Student: The target is a BrnT family toxin with this sequence: MELEWDETKRQWTLENRQLDFADVAFIDRASLVSEQDTRQDYGEVRFSSFAYLRGRLINFCWTPRAGGMRIFSMRKANDRERKKYQTR

The starting design is a 91-residue minibinder: MKIIGLRAEENKEKNTIEYTFETEKGKAIFKQLPDKKISDKEKAQALAVFLALLAGPEDIKKFEKFILKELKEEKGGKKIGDELKKYLKIQ

Here is the predicted structure of the unmutated complex.
């Protein structure tokens, strides 16, 4: 699977959130919960996903691409999201 | 990763179809809109990417017949299954 992103945004996220878009390759795959993101009309299908990365629940947003996905953002889950995830 | 079960349920409150994939290591969930602002082809592409992330791209082929069979047995899954089969270009 190929991963794509805007490199400037990847570096910002790494510096400001200590999360690397490339680490989607290392998520706990069995923990994956994905939902289509309809909060805006993006002109394309987008998804918001939660999964564990090195024991921490994270969120990442992505869209399908040929052969893989493009990642737009990555962040830690907040307390409400962690609690909701536990009852999933 | 081995996919051992699949369930698709309509969530009318959220206007989504929820796919639950049982795996040997846990349960993964994929939620997608049931309706047609997005074509069945686009829905199948997104499902294929999710499956590649969940199982690995090589393992999708190993479980393809199982996944397609389980989609046909679930409400709302047949059309997506038909498009997924075309997308994977299986026959």

How does it sit on the toxin?

Tutor: The binder's third strand pairs with a target strand, with Ile29 and Lys31 forming backbone hydrogen bonds along target Leu32, Ser34 and Gln36. Binder Phe30 rests on target Ser34 and Phe47. Alongside, the binder's first helix lays Ala46, Val49, Phe50 and Leu53 across a largely hydrophobic surface that includes target Leu32, Phe47, Trp62 and Met69. All structures and binding effects here are computed predictions, not experimental findings.

Student: Each step makes replacements in the working design, the best binder so far. What happens with p.Ile38Met?

Tutor: Predicted binding is essentially unchanged. Ile38, in a binder loop, touches target Val45, and methionine also reaches target Gln36 and Phe47. The wider contact brings no clear benefit, so Ile38 stays.

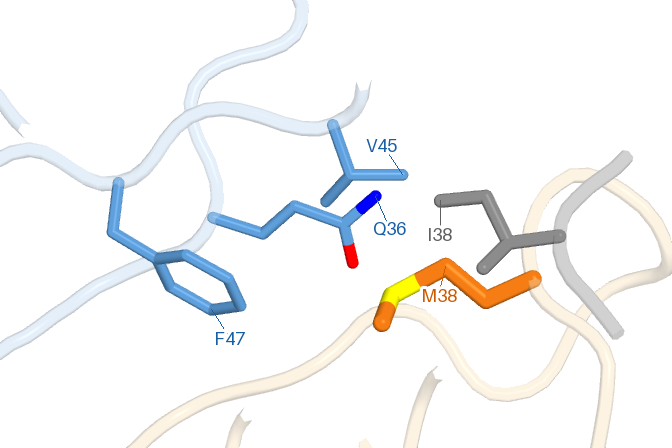
The p.Ile38Met replacement beside target Gln36, Val45 and Phe47, with the old side chain gray, the new one orange and target residues blue. Each close-up shows one of several predicted models, with close polar atoms joined by dashes; the discussion ignores those that don't recur across predictions.

Student: How about p.Lys25Trp with p.Ala28Trp?

Tutor: The calculation strongly disfavors the pair, and no reliable bound arrangement emerges. Both original residues only graze the target around Ala30. Position 28 lies in the pairing strand, where tryptophan may be too bulky, though either replacement could be responsible.

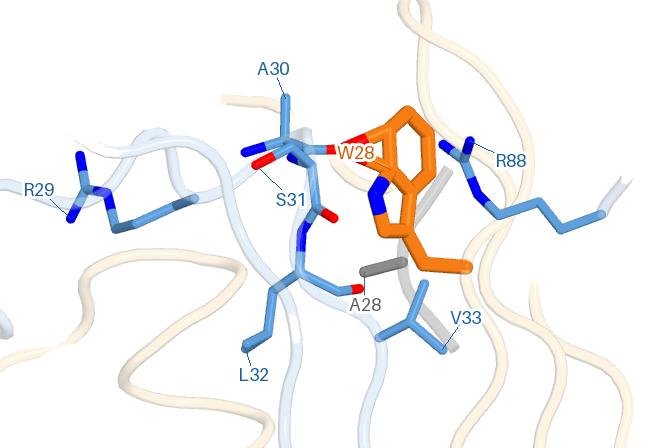
The p.Ala28Trp replacement near target Arg29, Ala30, Leu32 and Val33.

Student: And p.Phe30Ile?

Tutor: It is predicted to diminish binding sharply, leaving the binder's placement uncertain. Phe30 lies against target Ser34 and Phe47. Isoleucine is also hydrophobic, but it probably cannot fill the space of a broad, flat ring.

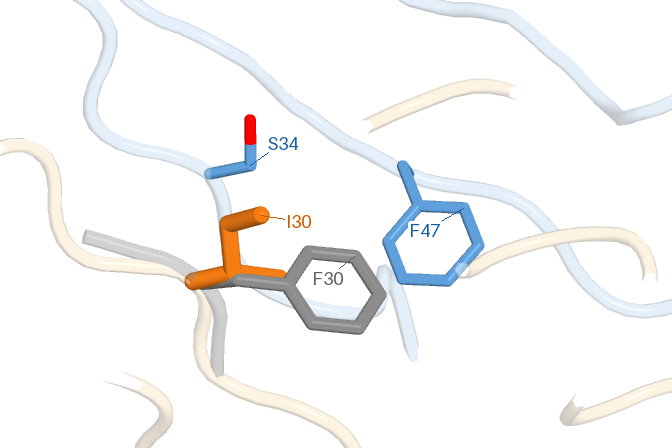
The p.Phe30Ile replacement with target Ser34 and Phe47.

Student: What does p.Lys31Gln do?

Tutor: It is predicted to boost binding. Like lysine, glutamine keeps the backbone bonds to target Ser34 and Gln36 and leans on target Glu35. Elsewhere, binder Lys14 gains a salt bridge to Glu35, and binder Gln32 meets target Gln36. Removing one lysine perhaps frees the acid to pair with another. Gln31 joins the working design.

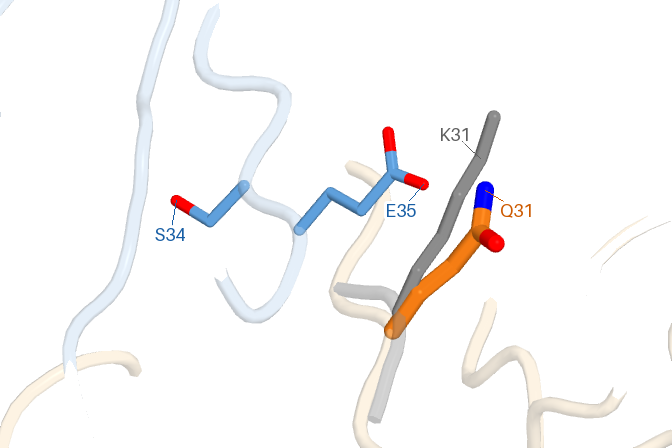
The p.Lys31Gln replacement beside target Ser34 and Glu35.

Student: Suppose we combine p.Met1Asp and p.Leu53Asn.

Tutor: That is computed to be highly unfavorable, with no dependable complex. Binder Met1 touches target Ala30, while Leu53 nestles among target Met1, Leu32, Phe60 and Met69. Both replacements put polar groups against nonpolar surfaces, a plausible cost that cannot be divided between them.

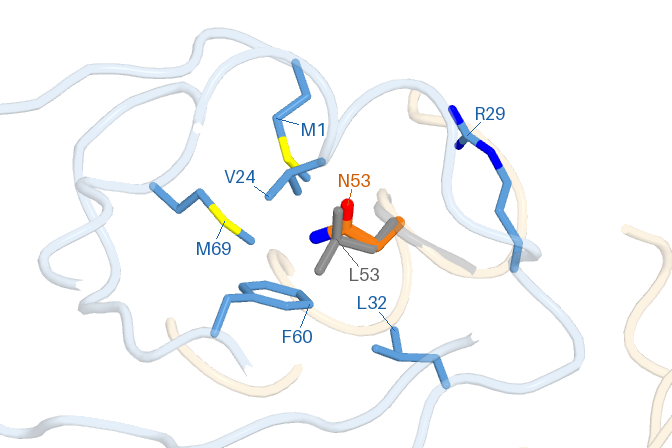
The p.Leu53Asn replacement among target Met1, Leu32, Phe60 and Met69.

Student: What about p.Gln45Asn with p.Leu53Val?

Tutor: This variant is expected to be a weaker binder. Both helix side chains get shorter. Asn45 only brushes target Pro64, where glutamine rested, and Val53 keeps target Met1 and Leu32 but loses Phe60, Met69 and the backbone bond to Arg29. Reach seems to matter.

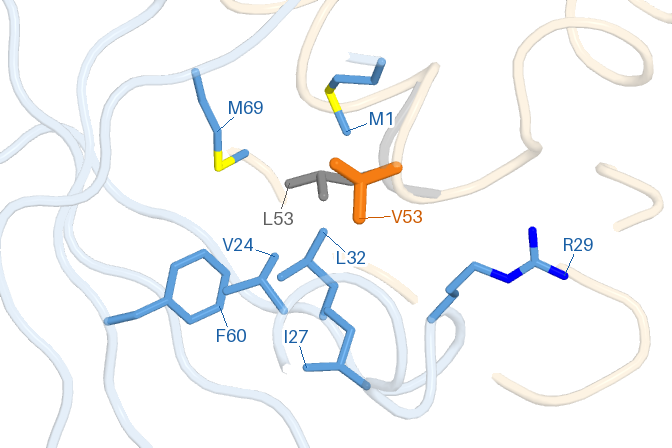
The p.Leu53Val replacement with target Met1, Arg29, Leu32, Phe60 and Met69.

Student: How do p.Lys14Arg and p.Gly56Leu fare?

Tutor: Together they are predicted to diminish binding greatly. Arg14 retains the salt bridge to target Glu35, still near the like-charged target Lys84, but stops packing against the acid. Leu56 loses glycine's faint contact with target Arg29, and binder Leu53 leaves target Phe60. These small shifts do not explain so large a drop.

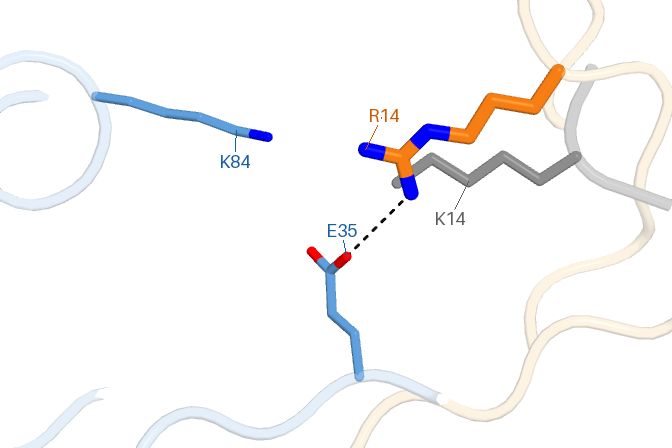
The p.Lys14Arg replacement near target Glu35 and Lys84, with the old binder laid onto the new pose.

Student: Then p.Ile38Thr with p.Leu53Phe?

Tutor: The calculation favors this pair. Thr38 touches target Val45, as isoleucine did. Phe53 gives up target Phe60 and the backbone bond to Arg29, but keeps Met1, Leu32 and Met69 and spreads onto Val24, Ile27 and Arg29. Binder Phe30 and Phe50 now reach target Trp62, while binder Val49 leaves it. A ring filling the hydrophobic patch is the likelier cause, though it is not tested alone. Both replacements carry forward.

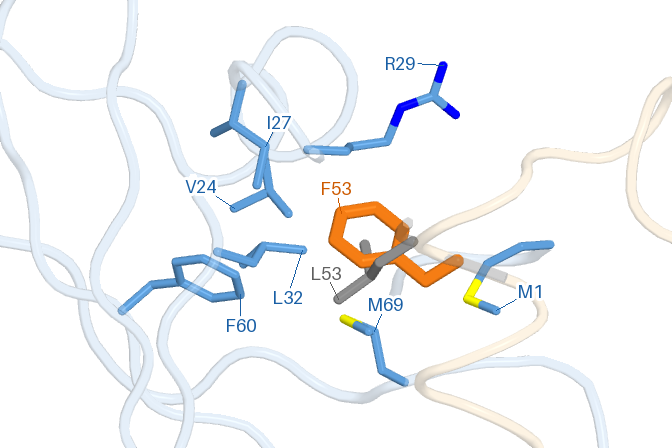
The p.Leu53Phe replacement among target Met1, Val24, Ile27, Arg29, Leu32, Phe60 and Met69.

Student: What follows from p.Phe53Asn with p.Ile90Val?

Tutor: Weaker binding is expected. Asn53 keeps target Met1 and Leu32 and bonds to Arg29 through its backbone, but abandons Val24, Ile27 and Met69. Val90 loses isoleucine's contact with target Ala66. The hydrogen bond apparently cannot repay the combined loss of nonpolar contact.

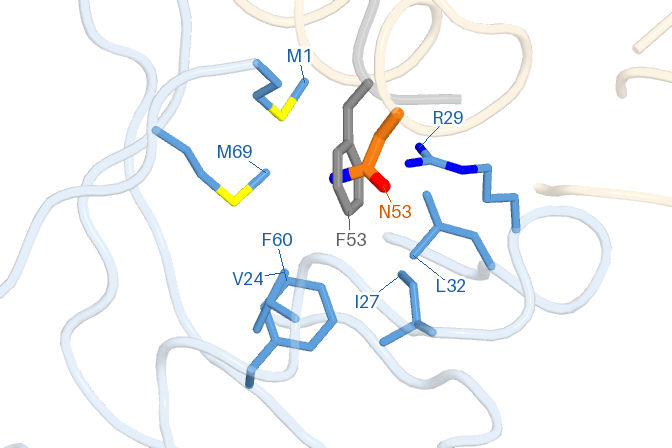
The p.Phe53Asn replacement with target Met1, Val24, Ile27, Arg29, Leu32 and Met69.

Student: And p.Leu54Glu by itself?

Tutor: It is computed to be very unfavorable. Glutamate lies against target Arg29, as leucine did, but forms no salt bridge. Binder Lys14 also loses its bridge to target Glu35, and binder Phe50 leaves target Trp62. An unpaired charge beside the hydrophobic patch may be costly, even with an arginine nearby.

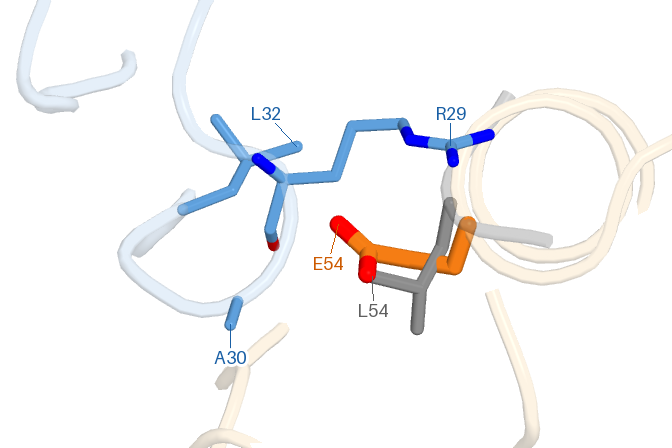
The p.Leu54Glu replacement near target Arg29, Ala30 and Leu32.

Student: What of p.Phe30Leu with p.Leu54Ser?

Tutor: The calculation heavily disfavors them and finds no convincing way to seat the binder. The ring that met target Ser34, Phe47 and Trp62 is gone, as is the leucine against target Arg29. Shrinking both probably removes too much nonpolar surface.

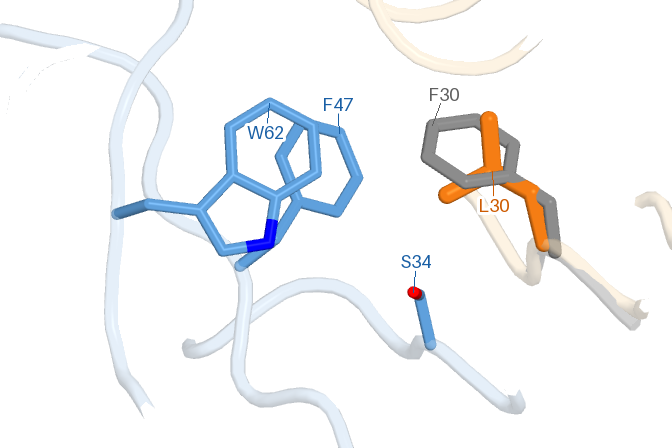
The p.Phe30Leu replacement with target Ser34, Phe47 and Trp62.

Student: How about p.Ala28Ser and p.Gln31Met?

Tutor: A much weaker binder is expected. Where alanine made only glancing contact, Ser28 hydrogen-bonds to the backbone of target Leu32. Met31 preserves glutamine's backbone bonds and its contact with target Glu35. Binder Phe50 loses target Trp62 and binder Tyr87 loses target Gly67, but the contacts offer no clear explanation.

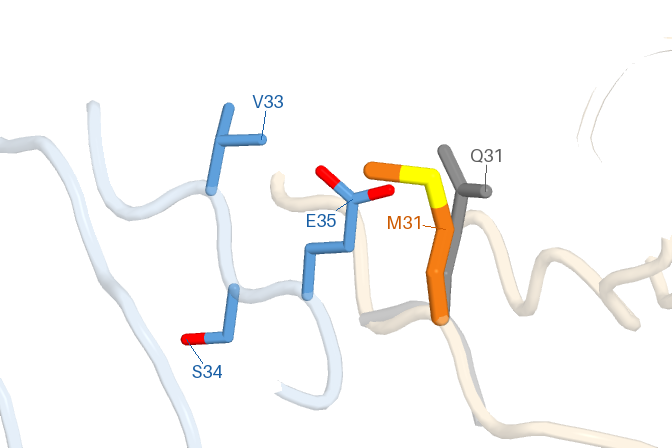
The p.Gln31Met replacement beside target Val33, Ser34 and Glu35.

Student: What happens with p.Lys27Glu and p.Phe30Thr?

Tutor: They are predicted to diminish binding severely. Position 27 touches the target only lightly either way. Thr30 loses the ring's partners and merely skims target Leu32 and Val33. Binder Ile29 loses its backbone bonds to target Leu32 and Ser34, while binder Gln31 now bonds to Leu32, suggesting that the strand slips.

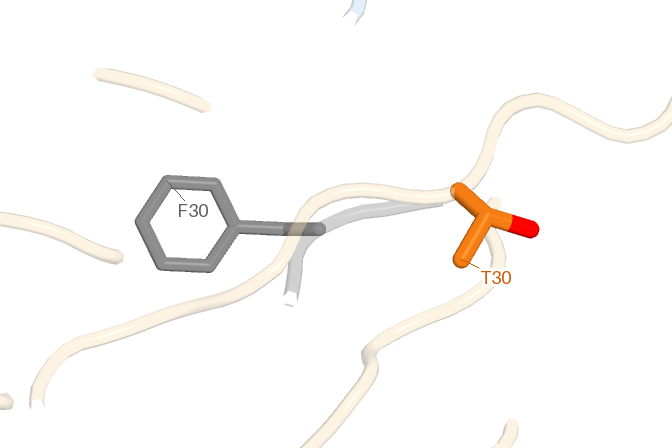
The p.Phe30Thr replacement, with the old binder laid onto the new pose and no target residue close enough to draw.

Student: And p.Lys27Glu with p.Asp82Glu?

Tutor: The calculation is about neutral, so the working design stands. Glu27 still grazes target Ala30 and Leu32, though no longer Arg88, and position 82 makes no lasting contact before or after. This points to Thr30 as the main problem in the previous step.

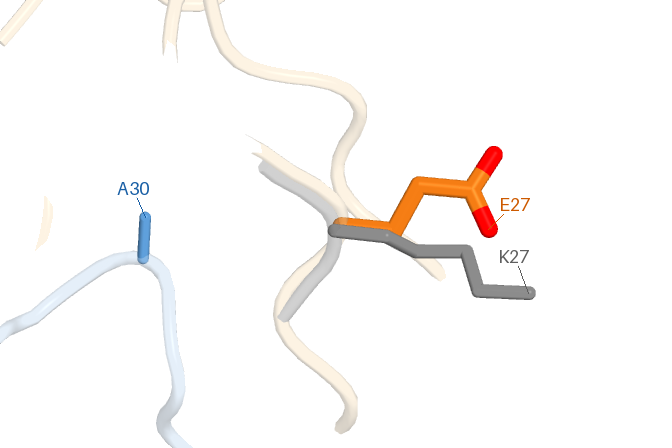
The p.Lys27Glu replacement near target Ala30.

Student: What about p.Lys27Arg with p.Ala28Leu?

Tutor: That combination is computed to be unfavorable. Arg27 stays peripheral, while Leu28 presses on target Ala30 and Leu32, which alanine hardly met. Binder Phe30 and Phe50 lose target Trp62, and binder Leu54 loses target Arg29. Added bulk may nudge the rest of the interface away.

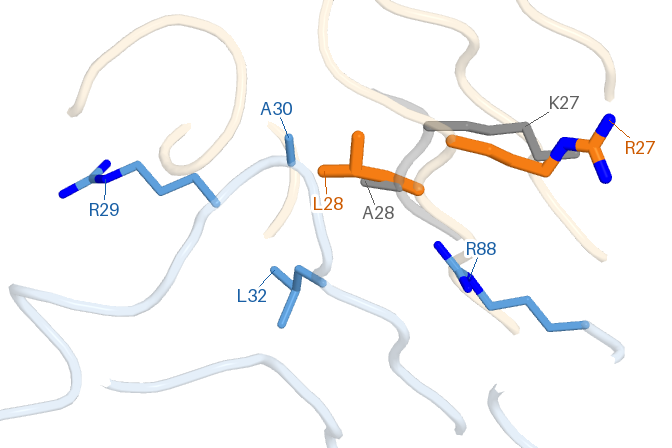
The p.Ala28Leu and p.Lys27Arg replacements near target Arg29, Ala30, Leu32 and Arg88.

Student: Suppose p.Val49Leu accompanies p.Phe53Asn.

Tutor: Far weaker binding is expected, and the binder shifts position. Val49 sat against target Met1, Pro64, Gly68 and Met69, whereas Leu49 meets Val45 instead. Asn53 trades the ring's broad packing for contact with target Trp62 and hydrogen bonds to Arg29 and Gly68. The drop exceeds that of the earlier step with p.Phe53Asn, hinting that leucine fits poorly at 49.

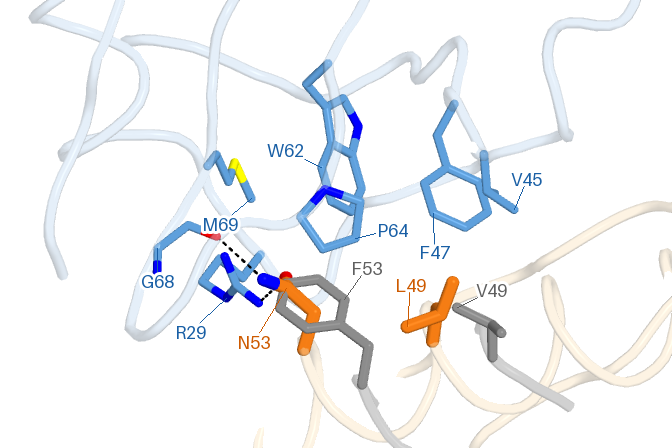
The p.Phe53Asn and p.Val49Leu replacements near target Arg29, Val45, Trp62, Pro64, Gly68 and Met69, with the old binder laid onto the new pose.

Student: How do p.Ala46Leu and p.Ala55Gly do?

Tutor: They are strongly disfavored by the calculation. Leu46 adds target Val45 and Pro64 to alanine's contact with Phe47, but binder Gln32 loses Phe47 and binder Phe30 loses target Trp62. Gly55 gives up a faint contact with target Arg29. Crowding at 46, a helix loosened by glycine, or both could be responsible.

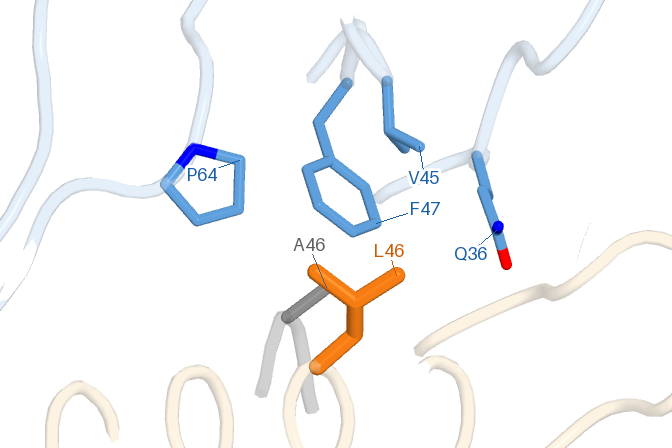
The p.Ala46Leu replacement among target Gln36, Val45, Phe47 and Pro64.

Student: What does p.Phe30Leu do alone?

Tutor: It is predicted to diminish binding markedly. Leucine holds on to target Phe47 but loses Ser34 and Trp62. Together with the isoleucine result, this suggests the site needs the size and shape of the ring as well as its hydrophobicity.

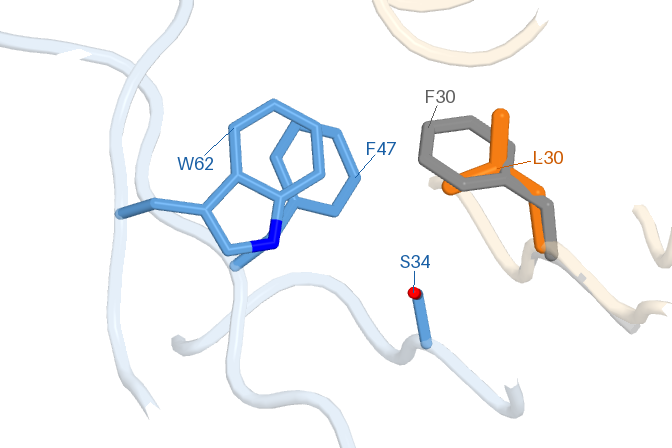
The p.Phe30Leu replacement beside target Ser34, Phe47 and Trp62.

Student: And p.Lys65Glu with p.Tyr87Glu?

Tutor: This variant is expected to be a stronger binder, and both replacements are kept. Position 65 has no stable target contact before or after, and Glu87 loses tyrosine's contact with target Gly67. Elsewhere, binder Lys27 gains a backbone bond to target Ala30, binder Val49 regains target Trp62, and binder Ile60 meets Gly67, while binder Phe30 leaves target Ser34. Neither glutamate engages the target, so any effect appears indirect.

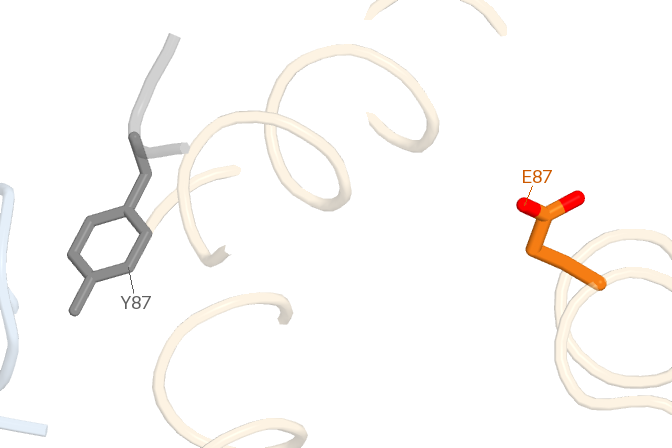
The p.Tyr87Glu replacement, with the old binder laid onto the new pose and no target residue close enough to draw.

Student: Which design comes out best overall?

Tutor: The one carrying p.Lys31Gln, p.Ile38Thr, p.Leu53Phe, p.Lys65Glu and p.Tyr87Glu. It is predicted to bind far better than the starting design, with a confidently modelled interface. Its sequence is: MKIIGLRAEENKEKNTIEYTFETEKGKAIFQQLPDKKTSDKEKAQALAVFLAFLAGPEDIKKFEEFILKELKEEKGGKKIGDELKKELKIQ

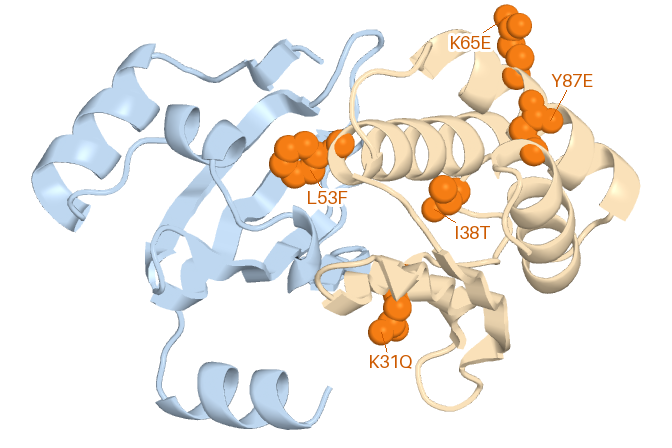
The final complex, with the target pale blue, the binder pale orange and the side chains that differ from the start as orange spheres.

Student: So what does this target want from a binder?

Tutor: The predictions favor a strand paired along target Ala30 to Gln36, with a helix covering the adjacent hydrophobic surface. On the binder strand, they favor Phe30 against target Phe47 and Trp62, and neutral, polar Gln31, with binder Lys14 nearby to pair with target Glu35. On the helix, they favor nonpolar Phe50 and Leu54 and a large hydrophobic residue at 53, where phenylalanine reaches target Val24, Ile27, Leu32 and Met69.

Binder Ala28, Ala46 and Val49 seem best left compact, although that evidence, like the evidence at 53, comes from paired replacements. Position 38 tolerates several side chains, and the glutamates at 65 and 87 are favored as a pair for unclear reasons. The predictions argue against losing the ring at 30, putting small or polar residues at 53, placing an acid at 54, or adding bulk simply to make more contact.